# Editing an antibody Fv against a SnoaL-like domain-containing protein

The target was a SnoaL-like domain-containing protein: MGRFTRAEIENAVDNYTRVVEGCSASGDWRPFADLFTEDVVYTEHHYGVFRGREAVRDWIVAVMAPFPHMRFPSGWTAYDEDNDAVVVMIKNLLDHPTDPQGEPFWFPNWTRLVYAGDGLFSSEEDIYNPNRDAPGVIAAWLQAGGRLASSEILQPNP

The starting Fv, numbered sequentially along each chain, was: VH: QVQLVQSGAEVKKPGASVKVSCKGSGYEFLVFSLHWVRQAPGQRLEWIGEIDLIPGFPKYNQKFKGRVTLTVDISASTAYMELSSLRSEDTAVYYCARVSFTNALDIWGQGTLVTVSS VL: DVVMTQSPLSLPVTPGEPASISCRSSQSLVDYDGENELNWYLQKPGQSPQLLIYGASHRDSGVPDRFSGSGSGTDFTLKISRVEAEDVGVYYCMQNVQPPHTFGQGTKVEIK

Folding the sequences together gives this model.
Amino acid sequence: MGRFTRAEIENAVDNYTRVVEGCSASGDWRPFADLFTEDVVYTEHHYGVFRGREAVRDWIVAVMAPFPHMRFPSGWTAYDEDNDAVVVMIKNLLDHPTDPQGEPFWFPNWTRLVYAGDGLFSSEEDIYNPNRDAPGVIAAWLQAGGRLASSEILQPNP
Amino acid sequence: QVQLVQSGAEVKKPGASVKVSCKGSGYEFLVFSLHWVRQAPGQRLEWIGEIDLIPGFPKYNQKFKGRVTLTVDISASTAYMELSSLRSEDTAVYYCARVSFTNALDIWGQGTLVTVSS
Amino acid sequence: DVVMTQSPLSLPVTPGEPASISCRSSQSLVDYDGENELNWYLQKPGQSPQLLIYGASHRDSGVPDRFSGSGSGTDFTLKISRVEAEDVGVYYCMQNVQPPHTFGQGTKVEIK
Repeated sequence: MGRFTRAEIENAVDNYTRVVEGCSASGDWRPFADLFTEDVVYTEHHYGVFRGREAVRDWIVAVMAPFPHMRFPSGWTAYDEDNDAVVVMIKNLLDHPTDPQGEPFWFPNWTRLVYAGDGLFSSEEDIYNPNRDAPGVIAAWLQAGGRLASSEILQPNP
Repeated sequence: QVQLVQSGAEVKKPGASVKVSCKGSGYEFLVFSLHWVRQAPGQRLEWIGEIDLIPGFPKYNQKFKGRVTLTVDISASTAYMELSSLRSEDTAVYYCARVSFTNALDIWGQGTLVTVSS
Repeated sequence: DVVMTQSPLSLPVTPGEPASISCRSSQSLVDYDGENELNWYLQKPGQSPQLLIYGASHRDSGVPDRFSGSGSGTDFTLKISRVEAEDVGVYYCMQNVQPPHTFGQGTKVEIK
């Protein structure tokens, strides 16, 4: 039995989607971490486990910096009300870089969120195939004329 | 032709540092994760670390943490492994290797011999 | 750290005969997606390692079908159904389930 109603979780997902769209449009990803509790556990199977809101903030800002053009339209949503959880399929999407009528480049991510009340999520798990889904799509976008945002030499994580 | 090309052999004194470069060709180098592995003479392969070239997130074997630094120069499409405070036991061939779509190291560089001698 | 143990460490073979190499891990190599993250590499004399088998049992592109991998969890086997002269070298298993990623000691296959 979950602690929260379907309707409350639906409202939180709507807000999650709105914040993600806002971050994408502005290029400022700092607000993304405010979707989560202070003690969030964020699992990204390629990059690792980020514990705490500020760790999520630092990571999302860094990982999105090369991709100011990426958009995140939602697809389907599946609710697991007994566990206060929801899975949202989110497209990681790059518009065709040189042809406004061209097909976009995208890969899916199944984002599992656990709701903790007060509009906040205590857990996110990103489910995708990191070695198949993302590199091939990004490589095709680059070959079609896409360009990463300029940056200096990237620093290692201590 | 898909390949990884590394910088040439190095001879160093104990206490010095070495920086090995790795550049891919024939594919979109920066979008794949890159691993670094070494092999001392007559010894098994030893994993040093890995780096996602975008955005440059490394993971290190704790055995080397504090002495190894993995970096990428996006403008040059070149990755680097720097090993500091060299010791004689760091004498080895150092490899870079690409992670494939199958989550395996499918393309390896030619190797860079680093010799540490006084 | 996940300890990888190979046996035998030395394997002299007669050309045309089969060979079998064992690899054991100190813990399960099953990843979150149910796949065994166990890879096999061959390092021929004077060369860089080359991928033979990924995911315990899948041959990499261009690898002859005389090579096969099997096993799950903690016990894995590489078989060569008929050893050829070009198969000499050192064979390594590698776990890719968690850092630090680790290799076995190597099995030197040589013609006797």

All structures and binding changes described here were computed from predicted interfaces, not measured.

## Design 1: heavy-chain Ser33Asp

The first edit was heavy-chain Ser33Asp, in CDR-H1. The starting Fv could not be placed reliably on the target, so the serine had no contacts to read. The predicted outcome for binding was an improvement, and this design became the reference, the best so far and the base for further edits.

Asp33 formed a hydrogen bond with target His46. A carboxylate is a good partner for a histidine ring, and this pairing may have helped settle the Fv in place.

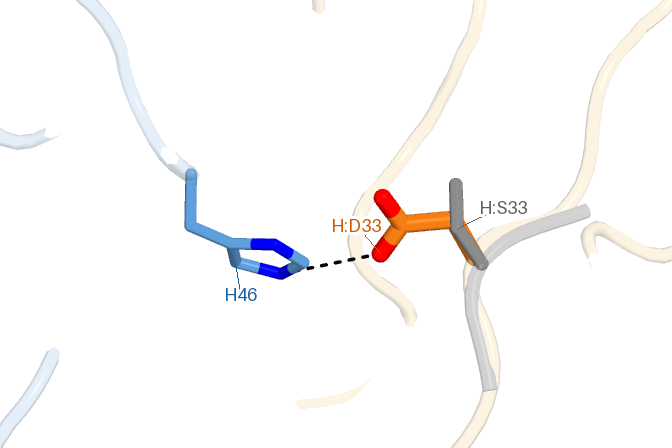
Heavy-chain Ser33Asp beside target His46, with the old side chain in gray, the new one in orange and the target in blue. Only one of the repeated predictions is pictured each time, with dashes for its possible hydrogen bonds; only those that persist from model to model count as bonds in the text.

## Design 2: heavy-chain Asp52Asn

Heavy-chain Asp52, in CDR-H2, hydrogen-bonded to target His46 and Tyr47 and rested against the tyrosine. Introducing Asp52Asn raised predicted binding, and the edit was carried forward.

The neutral amide kept the His46 bond and the packing but lost the bond to Tyr47. Heavy-chain Phe57, Tyr60 and Thr71 also let go of target Leu154, Pro156 and Ile153, respectively. These losses did not explain the gain.

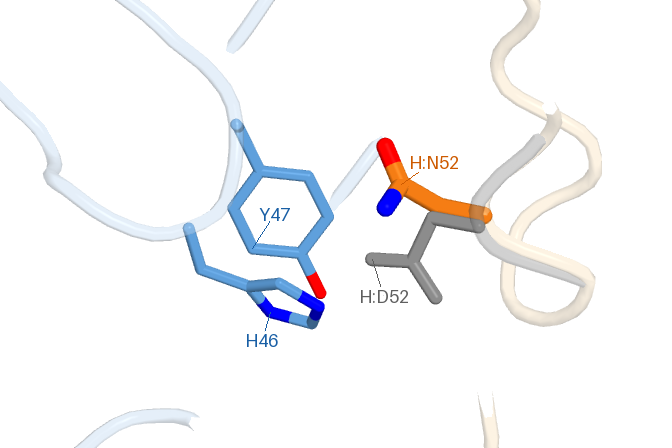
Heavy-chain Asp52Asn with target His46 and Tyr47.

## Design 3: heavy-chain Pro55Thr

Heavy-chain Pro55, in CDR-H2, lay against target Ala62 and Val63. When Pro55Thr was introduced into the reference, modelled binding improved, making this the new reference.

Thr55 held on to Val63, while heavy-chain Asn52 gained a hydrogen bond to target Tyr47 and heavy-chain Ile54 reached target Ile138. Proline restricts the backbone, so replacing it may have let its neighbours fit better.

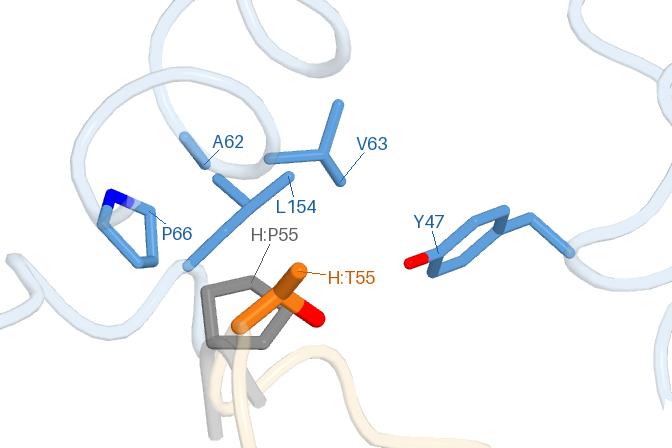
Heavy-chain Pro55Thr with target Tyr47, Ala62, Val63, Pro66 and Leu154.

## Design 4: heavy-chain Glu28Val

Heavy-chain Glu28Val replaced a CDR-H1 glutamate that leaned on Ala139, in a target helix. The computed outcome was a decline in binding, so the reference kept Glu28.

Valine touched the same alanine and found no new partner. The contacts gave no clear cause, though a hydrophobic side chain may be a poor trade for a polar one here.

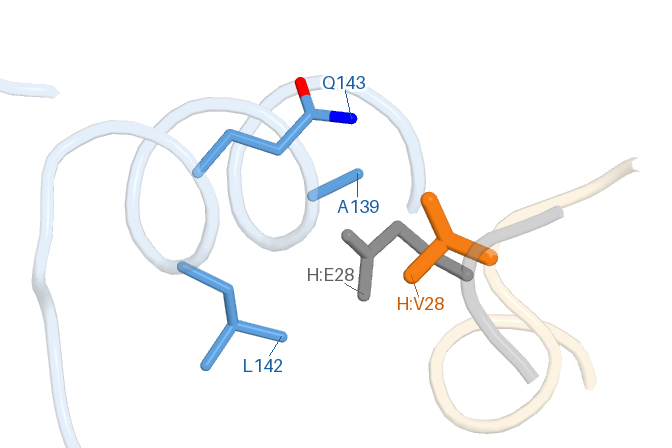
Heavy-chain Glu28Val with target Ala139, Leu142 and Gln143.

## Design 5: heavy-chain Phe57Tyr and Phe101Asp

This design combined heavy-chain Phe57Tyr in CDR-H2 with Phe101Asp in CDR-H3. Phe57 sat against target Tyr47, Phe50, Trp59, Val63 and Leu154, whereas Phe101 only grazed target Asn131 and Arg132. Introducing the pair raised predicted binding, and both edits entered the reference.

Tyr57 stayed on the same largely aromatic patch, exchanging target Leu154 for Pro156, and Asp101 remained at the margin. Heavy-chain Asp33 now packed against target His46, while heavy-chain Asn52 lost its bond to that histidine. An acid near Arg132 might suit the site better than a mostly unused phenyl ring, but neither edit was tested alone, so neither could take the credit.

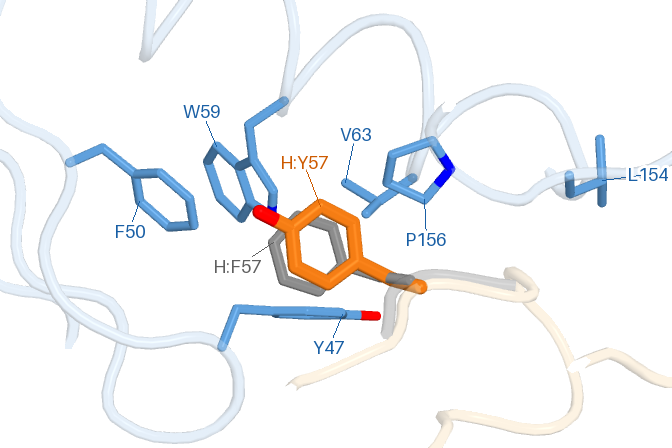
Heavy-chain Phe57Tyr with target Tyr47, Phe50, Trp59, Val63, Leu154 and Pro156.

## Design 6: heavy-chain Asn52Asp

Heavy-chain Asn52 now touched only target Tyr47, through packing and a hydrogen bond. When Asn52Asp restored the original residue, predicted binding improved, and this design became the reference.

Asp52 hydrogen-bonded to both target His46 and Tyr47, which plausibly outweighed a lost contact between heavy-chain Pro58 and target Pro156. The opposite edit had helped in design 2, before heavy-chain positions 55, 57 and 101 changed. The preference here therefore seemed to depend on the surrounding sequence.

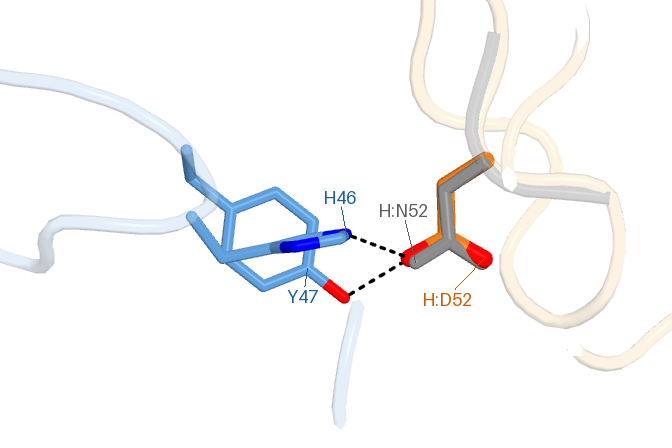
Heavy-chain Asn52Asp with target His46 and Tyr47.

## Design 7: heavy-chain Val99Tyr

Heavy-chain Val99Tyr changed a CDR-H3 valine that rested on target Asn131. The result was a decline in modelled binding, and the edit was dropped.

Tyrosine met the same asparagine and added nothing else. Its much larger ring was perhaps hard to accommodate at the base of the loop.

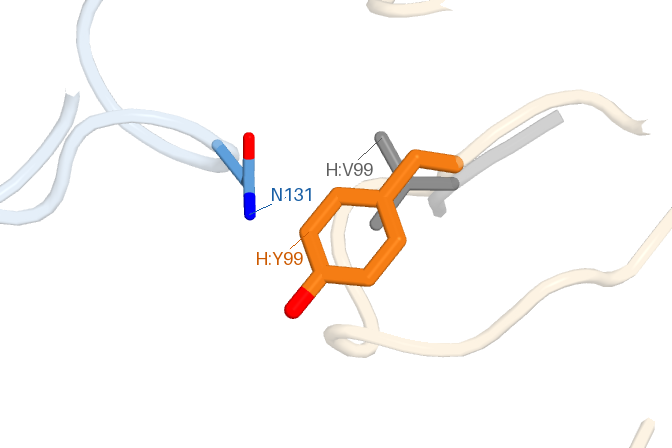
Heavy-chain Val99Tyr with target Asn131.

## Design 8: heavy-chain Val99Asn

Heavy-chain Val99Asn replaced the same valine, still against target Asn131. Introducing it left predicted binding about level, and the reference stood.

Asn99 hydrogen-bonded to Asn131, and heavy-chain Asn103 gained packing on that target residue. A polar group must shed water to bond at an interface, which may be why the new bond brought no net benefit.

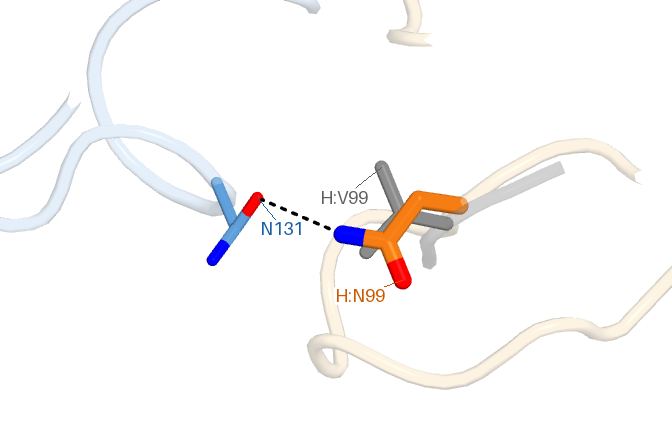
Heavy-chain Val99Asn with target Asn131.

## Design 9: heavy-chain Gly56Ala

Heavy-chain Gly56, in CDR-H2, had no consistent contact with the target. When Gly56Ala was introduced, computed binding was essentially unchanged, and the glycine stayed.

Alanine found no lasting partner either. The loop apparently had room for a methyl group but no use for it.

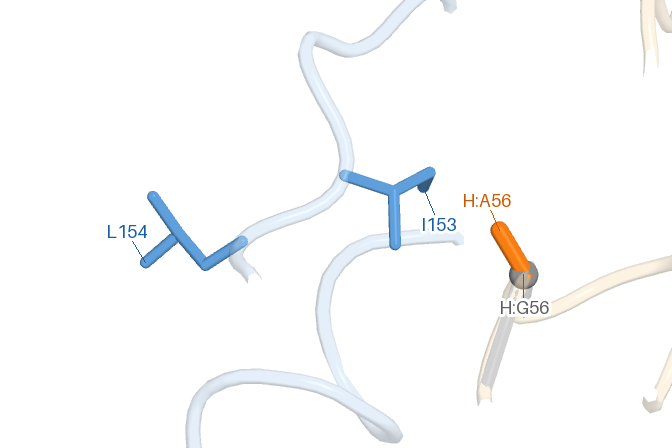
Heavy-chain Gly56Ala with target Ile153 and Leu154.

## Design 10: heavy-chain Tyr57Gln and light-chain Tyr32Arg

Heavy-chain Tyr57Gln came together with light-chain Tyr32Arg, in CDR-L1. Tyr57 covered target Tyr47, Phe50, Trp59 and Val63, while Tyr32 lay on target His45 and hydrogen-bonded to the backbone of target Tyr128. The predicted outcome was a steep decline in binding, and neither edit was kept.

Gln57 merely brushed target Tyr47, Trp59, Ala62 and Val63. Light-chain Arg32 stayed on His45 and traded the backbone bond for a salt bridge to target Glu125. Losing the ring from the hydrophobic patch was a likely cost, but the light-chain edit could also have contributed.

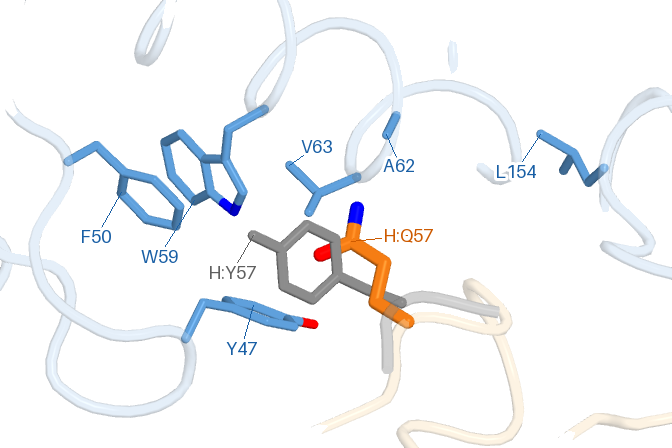
Heavy-chain Tyr57Gln with target Tyr47, Phe50, Trp59, Ala62, Val63 and Leu154.

## Design 11: heavy-chain Pro58Phe

Heavy-chain Pro58, in CDR-H2, made no persistent target contact. Introducing Pro58Phe left modelled binding much as it was, so the reference did not change.

The phenyl ring reached Gln155 and Pro156 near the target's C-terminus. Contacts with this tail came and went between designs, suggesting a mobile segment that offered little grip.

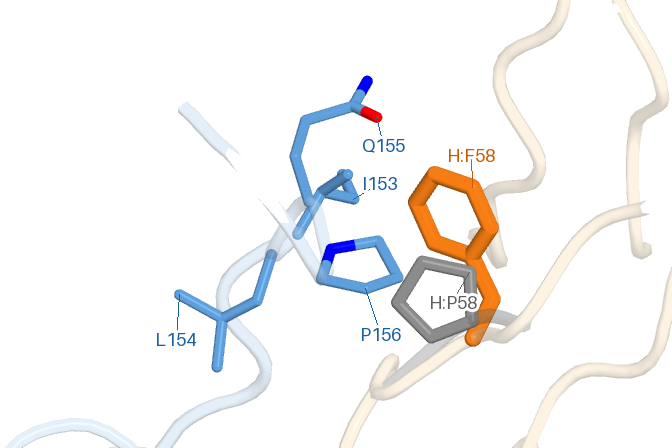
Heavy-chain Pro58Phe with target Ile153, Leu154, Gln155 and Pro156.

## Design 12: heavy-chain Ile54Asn

Heavy-chain Ile54, in CDR-H2, touched target Pro66, Phe67, Ile138 and Leu148. When Ile54Asn was introduced, predicted binding was greatly weakened, and the edit was discarded.

The Fv could no longer be positioned with confidence, so there were no new contacts to interpret. Asparagine is close to isoleucine in size, but its amide would probably lack hydrogen-bond partners among these nonpolar side chains.

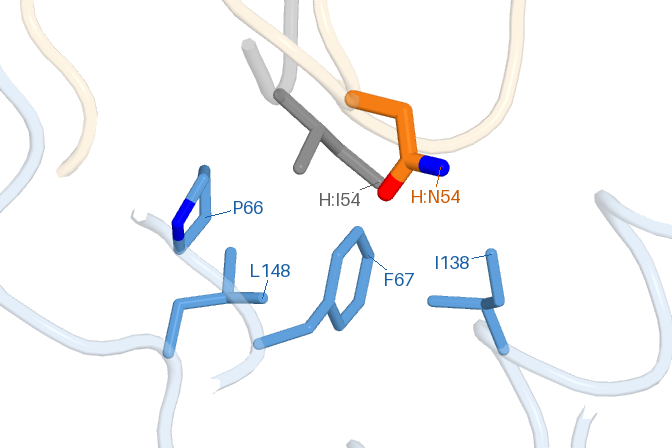
Heavy-chain Ile54Asn, laid onto the reference pose, with target Pro66, Phe67, Ile138 and Leu148.

## Design 13: heavy-chain Tyr57Trp

Heavy-chain Tyr57Trp enlarged the ring that lay on target Tyr47, Phe50, Trp59 and Val63. The computed outcome was no appreciable change in binding, and Tyr57 remained.

Tryptophan preserved those contacts and added target Ala62. The patch seemed to accept different aromatic rings without rewarding extra size.

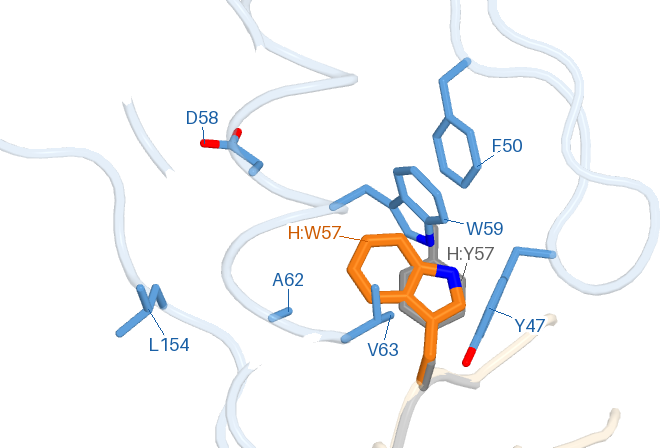
Heavy-chain Tyr57Trp with target residues including Tyr47, Phe50, Trp59, Ala62 and Val63.

## Design 14: heavy-chain Glu28Thr

In the current reference, heavy-chain Glu28 rested on target Ala139 and Gln143 and hydrogen-bonded to the glutamine. Introducing Glu28Thr left predicted binding essentially intact, and the reference was retained.

Threonine touched only Ala139, so the Gln143 bond appeared dispensable. Valine, of similar shape, had fared worse in design 4. That hinted at a preference for polarity, although the two edits were made on different references.

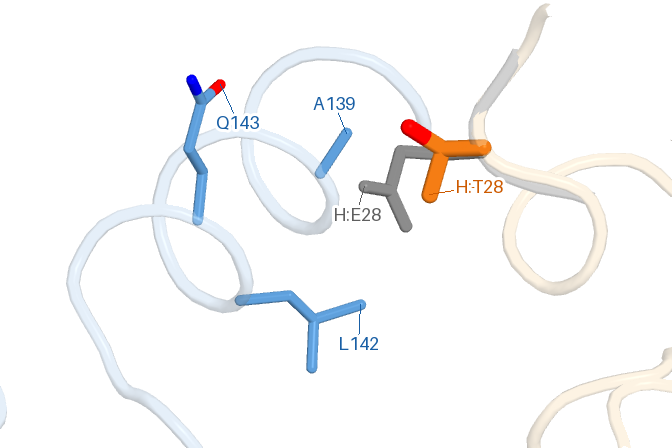
Heavy-chain Glu28Thr with target Ala139, Leu142 and Gln143.

## Design 15: heavy-chain Ile54Val and Gly56Ala

Heavy-chain Ile54Val was paired with Gly56Ala. Ile54 contacted target Pro66, Phe67, Ile138 and Leu148, and Gly56 had no regular partner. When both edits were introduced, modelled binding weakened, and neither was carried forward.

Val54 kept Phe67 and Leu148 but lost Pro66 and Ile138, while Ala56 skimmed target Ile153 and Leu154. Heavy-chain Thr55 gained a hydrogen bond to target Tyr47, and heavy-chain Tyr57 reached target Pro156. Because Gly56Ala alone had been neutral on this reference, the likelier cause was the shorter valine underfilling its site.

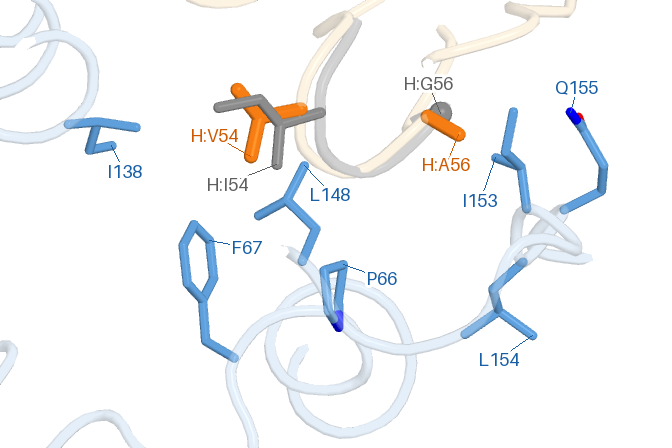
Heavy-chain Ile54Val and Gly56Ala with target residues including Pro66, Phe67, Ile138, Leu148, Ile153 and Leu154.

## Design 16: heavy-chain Asn103Asp

Heavy-chain Asn103Asp altered a CDR-H3 residue that hydrogen-bonded to target Asn131. The predicted outcome was about the same binding, so the reference kept Asn103.

Aspartate maintained the bond, and heavy-chain Val72 gained a backbone hydrogen bond with target Gln155. Either an amide or a carboxylate can accept a hydrogen bond from asparagine, which probably made the two interchangeable.

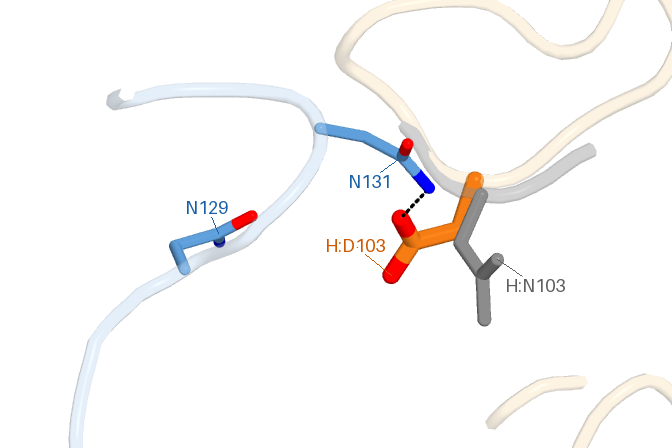
Heavy-chain Asn103Asp with target Asn129 and Asn131.

## What this target wants from a binder

The best overall was design 6, with far better predicted binding than the start and a confidently modelled interface. It carried heavy-chain Ser33Asp, Pro55Thr, Phe57Tyr and Phe101Asp, with position 52 back at aspartate: VH: QVQLVQSGAEVKKPGASVKVSCKGSGYEFLVFDLHWVRQAPGQRLEWIGEIDLITGYPKYNQKFKGRVTLTVDISASTAYMELSSLRSEDTAVYYCARVSDTNALDIWGQGTLVTVSS VL: DVVMTQSPLSLPVTPGEPASISCRSSQSLVDYDGENELNWYLQKPGQSPQLLIYGASHRDSGVPDRFSGSGSGTDFTLKISRVEAEDVGVYYCMQNVQPPHTFGQGTKVEIK

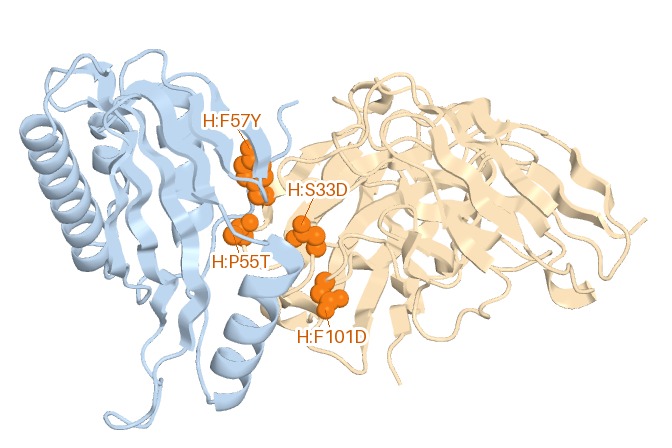
The final complex, with the target in pale blue, the Fv in pale orange and the side chains that differ from the start as orange spheres.

The predictions favored a hydrophobic centre built on CDR-H2. Heavy-chain position 54 did best with isoleucine against target Pro66, Phe67, Ile138 and Leu148. Heavy-chain position 57 suited an aromatic ring, tyrosine or tryptophan, over target Tyr47, Phe50, Trp59 and Val63. Between them, threonine was preferred to proline at position 55.

They also favored hydrogen-bond partners for target His46 and Tyr47, supplied by heavy-chain Asp33 and, in the final context, Asp52. Heavy-chain Val31, Phe32 and Lys59 and light-chain Tyr32 extended the interface, though none was edited alone. Other heavy-chain positions were more tolerant, taking polar glutamate or threonine at 28, compact valine or asparagine at 99, and asparagine or aspartate at 103.

On the heavy chain, the predictions argued against a polar or shorter residue at 54, tyrosine at 99 and valine at 28. They strongly disfavored replacing heavy-chain Tyr57 and light-chain Tyr32 together with glutamine and arginine, and they gave no clear reward for extra contacts with the target's C-terminal tail.